# Shaping a minibinder against *Plasmodium falciparum* P36

A protein surface that mixes exposed hydrophobic side chains with charges and backbone groups poses a double problem: a binder must cover the greasy parts while replacing the hydrogen bonds that the polar parts make with water. Here that surface lies on the 6-Cys domain of sporozoite surface protein P36, and the binder is a 72-residue, three-helix miniprotein. All structures and changes in binding below are computed predictions, not laboratory measurements.

Target sequence: FIKGCDYGNNKGKHQFLTNTLKQEENFLCEINANPGEVVGMNCINFEEYTTTTTINNKKKKHQNKNNKNNFDVIQLRPPHCFSNVSISMSFLRVVTMNVNNLLPEAKYYPEVYSFPKDKKFQKYSTISYLWIPENVPHDILFYCHCNFPQGKGIGLFNINKTVES

Starting binder: MTDEEERELMEELPELLKLRLAFQRANGMEPDQPLTEEDVARIIAQQPDKERAARRIAEYNEAMKRYIRHLQ

The two are predicted to dock like this:
């Protein structure tokens, strides 16, 4: 498993992240990670996504726009997390920051199969991974969240500095 | 800032951020929405130990100033 927050509550073969969460019961997910590790964040239930797509493809009955609208509302925030992340500058202020300002060599990986042929999800990435570089000069704290119709799911990421210095 | 001071800061920050995030959730705010001074006063007023809450928030703000300076 990859360290991370799965607010889609995926189980079994669709479980790739260490923490599976229900937004009604958990709104905050804390991850501690070290240099060289990968962390992840996911907002969707893959079985629900697949079921909705299959119904739309196979059924000849009228489409249920409410199902598509629910899917379109689920968003990983800030847009393009982890490329952009939320940083608390004080108890009052939060800014959106490009993660490369904190971790210059970090590599951002949106999950490709989350957006196979549906370009409208590219704006609102629902799953993402971040490779943490080997050189982390200071401990770093940032977060992203899933934006659900009924609430928010927060992933809080504590990145430990490199031990050697 | 010493390595131990940074470690202690990073151990305390998640707890204080949880307090802020819980308030934002309870008030229909976005997790990245800035708070006003009035919002912070409301958070403090809701705590069982108001003096402790005010002190922890002030310490968080001061520690965060030093931490941000060290990120550069």
């Amino acid at each position: 498993f990859i360290k991370g927050c799965d607010y889609g509550n995926n189980k079994g073969k669709h479980q790739f992240l260490t923490n599976t969460l229900k937004q009604e019961e958990n709104f905050l997910c804390e991850i501690n990670a070290n240099p060289g590790e990968v962390v992840g964040m996911n907002c969707i239930n893959f079985e629900e996504y697949t079921t909705t797509t299959t119904i739309n493809n196979k059924k000849k009955k009228h489409q249920n726009k409410n199902n598509k609208n629910n899917f379109d509302v689920i968003q990983l925030r800030p847009p393009h997390c982890f490329s952009n992340v939320s940083i608390s500058m004080s108890f009052l202020r939060v800014v959106t920051m490009n993660v490369n300002n904190l971790l210059p060599e970090a590599k951002y990986y949106p999950e490709v199969y989350s957006f196979p042929k549906d370009k409208k999800f590219q704006k609102y990435s629902t799953i993402s991974y971040l490779w943490i570089p080997e050189n982390v000069p200071h401990d770093i704290l940032f977060y992203c969240h899933c934006n659900f119709p009924q609430g928010k799911g927060i992933g809080l990421f504590n990145i430990n500095k490199t031990v050697e210095s | 800032m010493t390595d131990e001071e940074e470690r202690e800061l990073m151990e305390e920050l998640p707890e204080l951020l949880k307090l802020r995030l819980a308030f934002q959730r309870a008030n229909g705010m976005e997790p990245d929405q800035p708070l006003t001074e009035e919002d912070v006063a409301r958070i403090i007023a809701q705590q069982p130990d108001k003096e402790r809450a005010a002190r922890r928030i002030a310490e968080y703000n001061e520690a965060m100033k030093r931490y941000i300076r060290h990120l550069q």

Each design is made from, and compared with, the reference: the best binder so far, initially the starting one. Substitutions are always in the binder.

## 1. Positions 6 and 25

Isoleucine goes in place of Glu6 and alanine in place of Arg25, both in helix 1. Glu6 touches target His138 and Asp139, hydrogen-bonds to the latter's backbone and pairs with target Lys161; Arg25 rests on target Phe27.

Following these substitutions, the binder is predicted to bind about as strongly as before. Both new side chains only graze the target. Removing the repulsion between Glu6 and target Asp139 may offset the lost bonds.

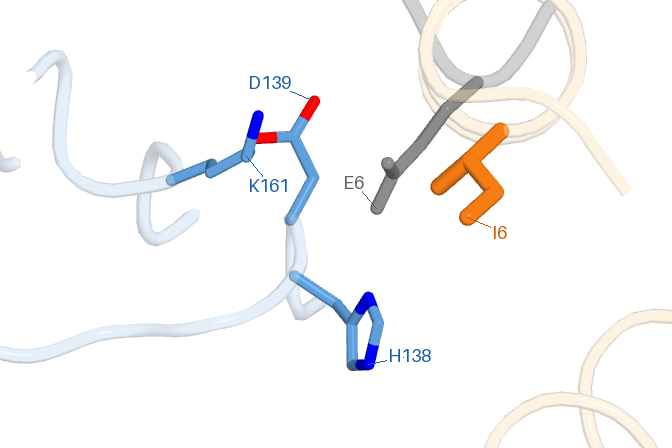
Isoleucine (orange) in place of Glu6 (gray), with target His138, Asp139 and Lys161 (blue). Dashes in these pictures mark polar contacts in a single prediction; the discussion ignores those that don't recur across predictions.

## 2. Positions 57 and 71

Helix 3 takes leucine in place of Ile57, which touches target Phe91, and serine in place of Leu71, which touches target His138.

Owing to this pair, the modelled complex weakens. Leu57 still meets target Phe91, while Ser71 lies against target Leu102. Altered branching at 57 or lost hydrophobic surface at 71 could be responsible.

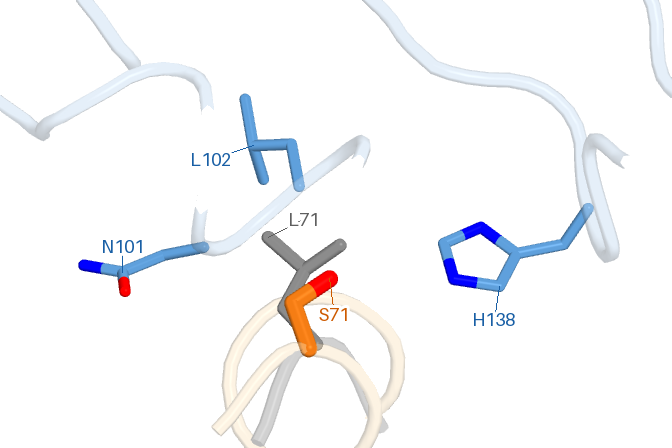
Serine in place of Leu71, the old binder overlaid on the new pose, with target Asn101, Leu102 and His138.

## 3. Positions 18 and 68

Methionines stand in place of Lys18 and Ile68. In helix 1, Lys18 touches target Leu28 and forms a salt bridge with target Glu30; in helix 3, Ile68 meets target Met89.

Applied to the reference, these substitutions probably disfavor predicted binding. Both methionines keep the hydrophobic contacts, but the salt bridge disappears. That loss, or greater flexibility at 68, may carry a cost.

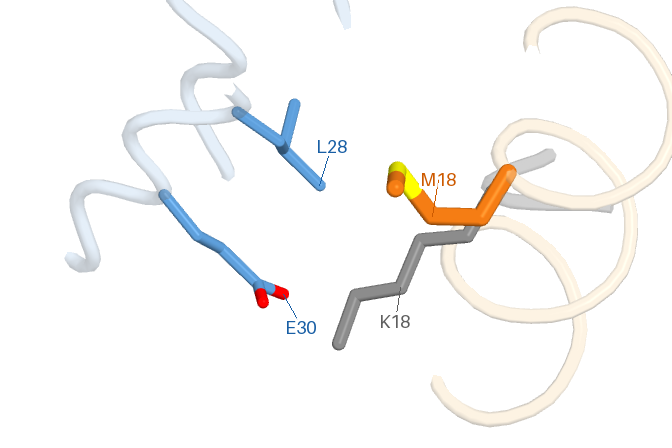
Methionine in place of Lys18, with target Leu28 and Glu30.

## 4. Positions 6 and 34

Isoleucine in place of Glu6, the partner of target Lys161, now comes with aspartate in place of Pro34, a loop residue that brushes target Leu92.

The prediction for this pair: a better binder, and the new reference. Ile6 touches target His138, while Asp34 meets target Arg93 and hydrogen-bonds to the backbone of target Val94. Since Ile6 brings no evident gain in design 1, the loop's new bond is the likelier cause, though neither substitution is tested alone.

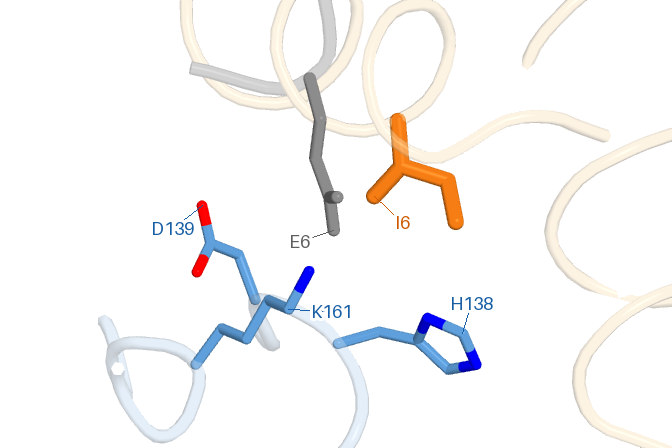
Isoleucine in place of Glu6, with target His138, Asp139 and Lys161.

## 5. Positions 6 and 25

Glutamine goes in place of Ile6, beside target His138, and tryptophan in place of Arg25, beside target Phe27.

Given these substitutions, the design is expected to fall short of the reference. Gln6 hydrogen-bonds to the backbone of target Asp139, and Trp25 lies against target Asn26, Gln150 and Gly151. These largely polar surroundings may suit a bulky ring poorly.

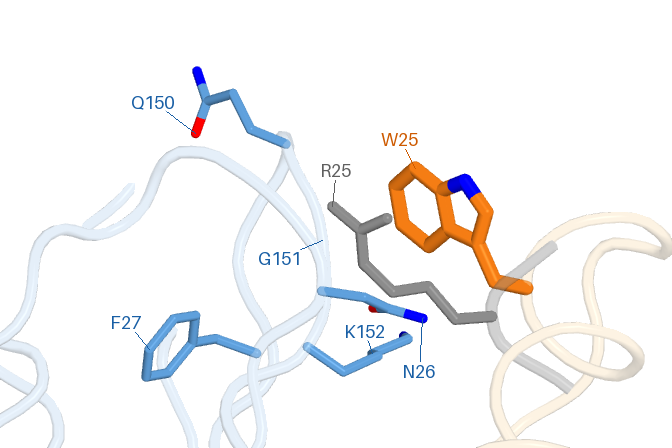
Tryptophan in place of Arg25, with target Asn26, Phe27, Gln150, Gly151 and Lys152.

## 6. Positions 18 and 60

This design has asparagine in place of Lys18, which contacts target Leu28 and Glu30, and histidine in place of Tyr60. From helix 3, Tyr60 hydrogen-bonds to target Ser88 and touches target Ser90 and Phe91.

Following both changes, predicted binding is about as strong as before. Asn18 meets target Phe27, and His60 keeps only target Phe91. Neither the lysine's salt bridge nor the tyrosine's hydrogen bonds seem essential.

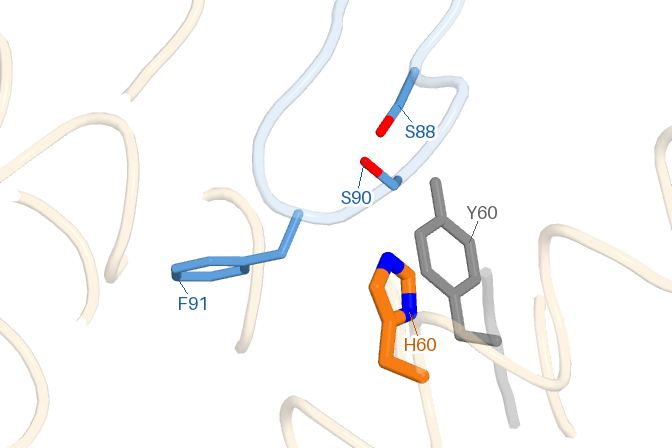
Histidine in place of Tyr60, with target Ser88, Ser90 and Phe91.

## 7. Positions 21 and 43

Phenylalanines go in place of Leu21, which touches target Ile154 from helix 1, and Ile43, which touches target Phe91 from helix 2.

Owing to these substitutions, the modelled complex strengthens, and this design becomes the reference. Phe21 spans target Leu28, Tyr143 and Ile154, while Phe43 stays against target Phe91. The larger rings plausibly cover these hydrophobic patches more fully, though their contributions cannot be separated.

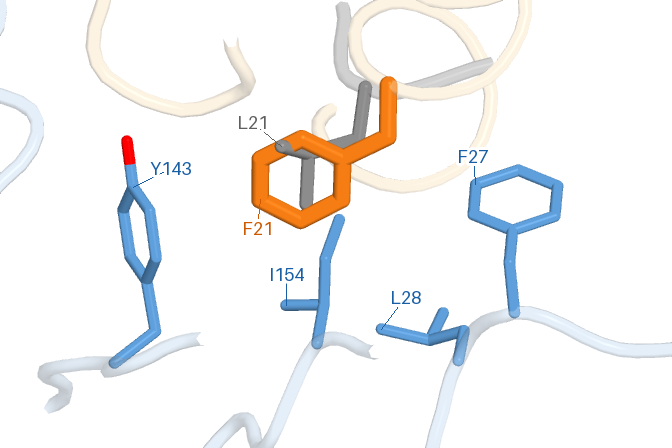
Phenylalanine in place of Leu21, with target Phe27, Leu28, Tyr143 and Ile154.

## 8. Positions 54 and 71

Helix 3 receives glutamine in place of Ala54, which has no lasting target contact, and isoleucine in place of Leu71, next to target His138.

Applied to the reference, the pair is roughly neutral for computed binding. Gln54 finds no partner and Ile71 keeps the old one, so the hydrophobic coverage presumably changes little.

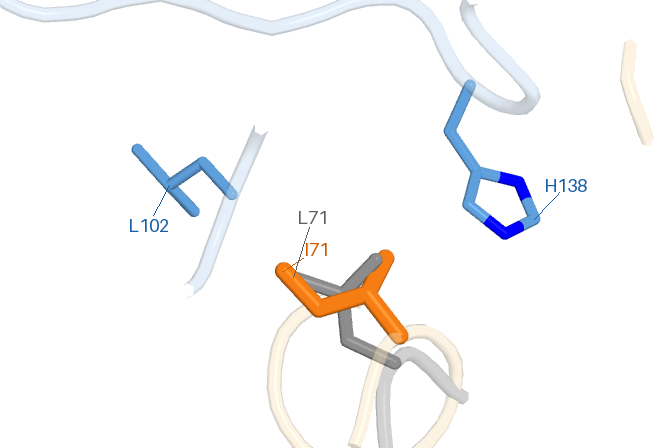
Isoleucine in place of Leu71, with target Leu102 and His138.

## 9. Positions 21 and 60

Lysine stands in place of Phe21, which covers target Leu28, Tyr143 and Ile154, and histidine in place of Tyr60, which contacts target Ser88, Ser90 and Phe91.

The prediction for these two: a far worse binder. Lys21 hydrogen-bonds to target Tyr143 but loses target Leu28, and His60 touches only target Ser90. Because His60 is tolerated in design 6, suspicion falls on pressing a charge against a hydrophobic patch.

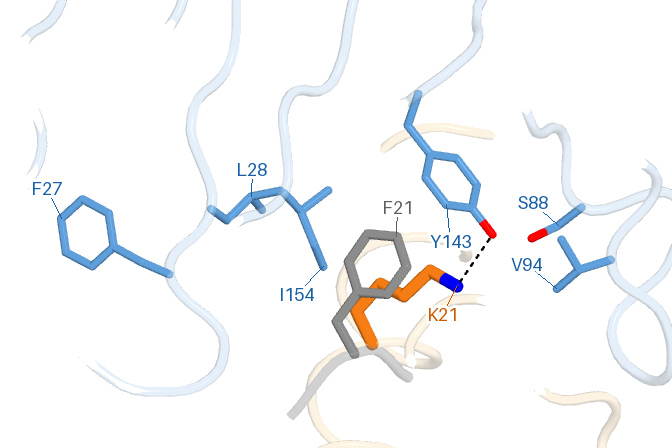
Lysine in place of Phe21, with target residues including Leu28, Tyr143 and Ile154.

## 10. Positions 25 and 68

Alanine goes in place of Arg25, now hydrogen-bonded to the backbone of target Glu24, and phenylalanine in place of Ile68, beside target Met89.

Given this pair, the design is expected to surpass the reference slightly, and so replaces it. Ala25 makes no lasting contact, whereas Phe68 reaches both Ile87 and Met89 of the target. That broader coverage may explain the small gain.

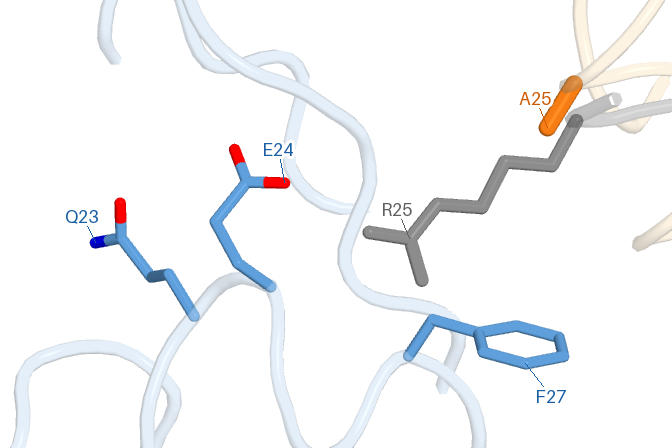
Alanine in place of Arg25, with target Gln23, Glu24 and Phe27.

## 11. Positions 13 and 21

Helix 1 takes isoleucine in place of Leu13, which touches target Leu141, and valine in place of Phe21, which now covers target Phe27, Leu28, Tyr143 and Ile154.

Following these substitutions, the binder is predicted to bind more weakly. Ile13 keeps its partner, but Val21 reaches only target Ile154. Valine is probably too short, and both new residues are beta-branched, which helices tend to disfavor.

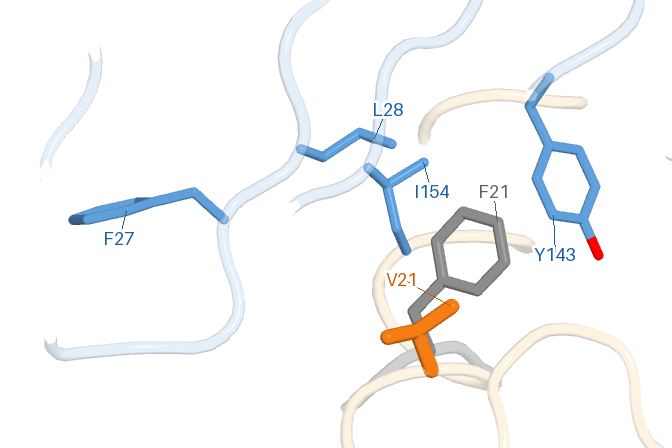
Valine in place of Phe21, with target Phe27, Leu28, Tyr143 and Ile154.

## 12. Positions 7 and 43

Methionine stands in place of Arg7, which grazes target Asp139 from helix 1, and valine in place of Phe43, which lies against target Phe91.

Owing to the two changes, the computed complex weakens. Met7 has no stable partner. Val43 still touches target Phe91, but likely covers less of its ring.

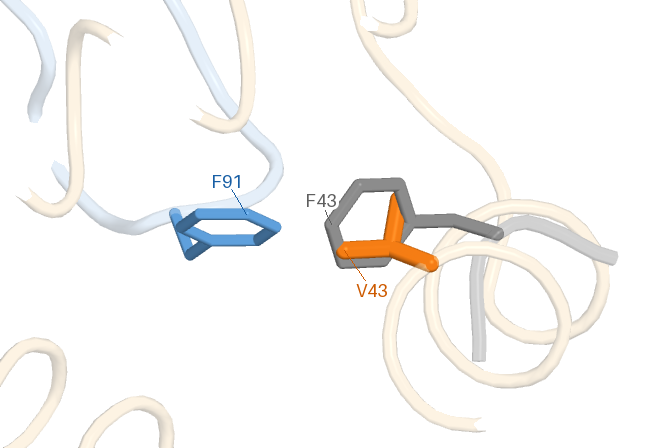
Valine in place of Phe43, with target Phe91.

## 13. Positions 14 and 32

Asparagine goes in place of Pro14 in helix 1, and tryptophan in place of Asp32 in the loop. Pro14 only skims target Glu30 and Leu156, as Asp32 does target Ser86, Val94, Tyr143 and His145.

Applied to the reference, these substitutions leave predicted binding about level. Asn14 hydrogen-bonds to target Glu30 and touches target Leu141; Trp32 meets target Asn66 and His145. Binder Arg20, however, loses hydrogen bonds to target Ser88 and Tyr143, perhaps cancelling the gains.

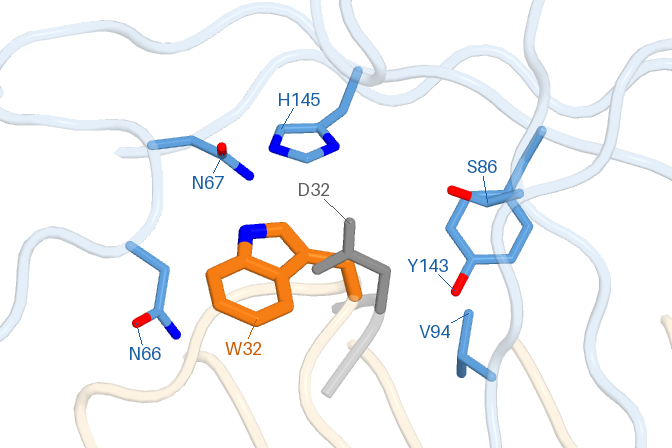
Tryptophan in place of Asp32, with target residues including Asn66, Tyr143 and His145.

## 14. Positions 57 and 70

Helix 3 carries glutamate in place of Ile57, which rests on target Phe91, and serine in place of His70, which brushes target His138.

The predicted result: a much worse binder. Ser70 remains marginal, while Glu57 sits against target Phe91. The likely penalty is stripping water from a carboxylate beside a nonpolar ring.

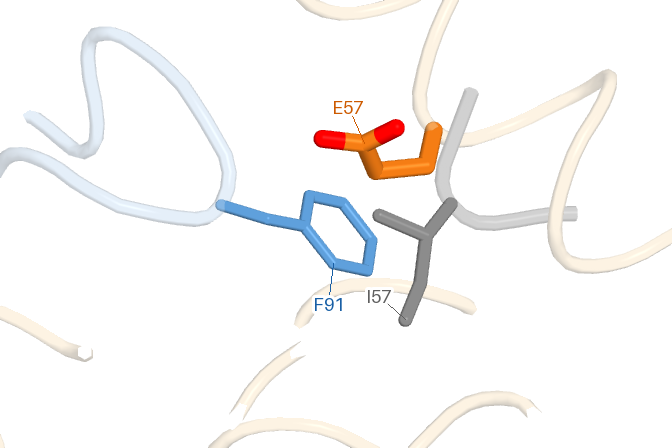
Glutamate in place of Ile57, with target Phe91.

## 15. Positions 43 and 68

Tyrosine goes in place of Phe43, beside target Phe91, and tryptophan in place of Phe68, beside target Ile87 and Met89.

Given these substitutions, the design is expected to roughly equal the reference, which stays. Both rings keep their partners, and Trp68 adds target Met97 and Leu102. Aromatic character may be enough here, since the extra contacts bring no evident gain.

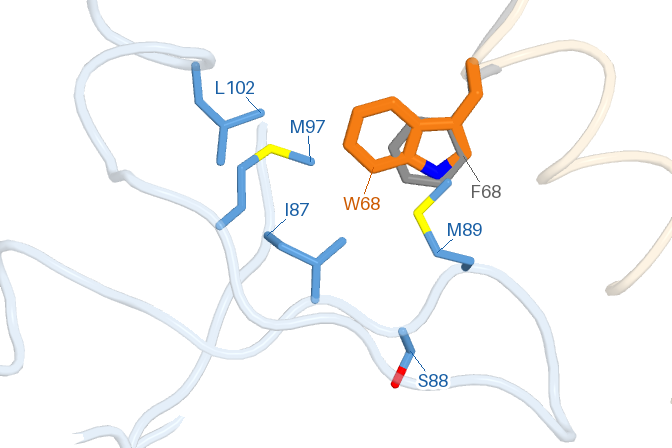
Tryptophan in place of Phe68, with target Ile87, Ser88, Met89, Met97 and Leu102.

## What P36 wants from a binder

The best overall is design 10, predicted to bind far better than the start. It carries Ile6, Phe21, Ala25, Asp34, Phe43 and Phe68.

Final binder: MTDEEIRELMEELPELLKLRFAFQAANGMEPDQDLTEEDVARFIAQQPDKERAARRIAEYNEAMKRYFRHLQ

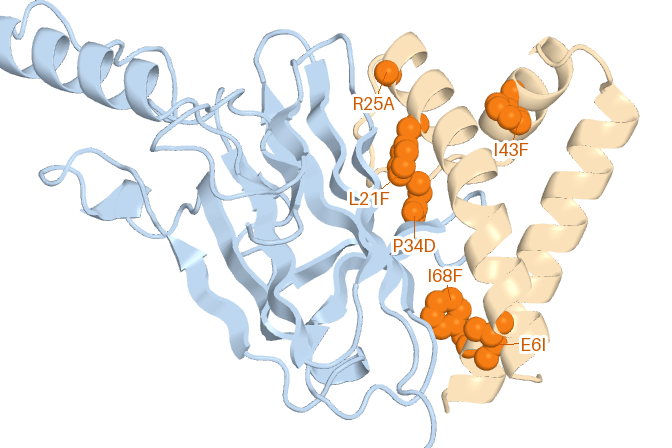
The final complex, target pale blue and binder pale orange, with side chains that differ from the start as orange spheres.

Because substitutions come in pairs, preferences at single positions are inferences. The predictions favor a hydrophobic enclosure for target Phe91, built from binder Leu16, Leu35, Val40, Ile57 and phenylalanine or tyrosine at 43. They also favor phenylalanine at 21, spread over target Phe27, Leu28, Tyr143 and Ile154, and, more mildly, an aromatic ring at 68 against target Ile87 and Met89.

The favored design supplies polar partners too. Binder Asp34 bonds to the backbone of target Val94. Binder Arg20 bonds to target Ser88 and Tyr143, and binder Glu30 pairs with target Lys152, although these two positions are never varied.

The predictions tolerate some change at binder positions 6, 18, 54 and 60. They argue against valine at 21 or 43 and, most strongly, against a charge at 21 or 57, where the target offers a largely hydrophobic surface.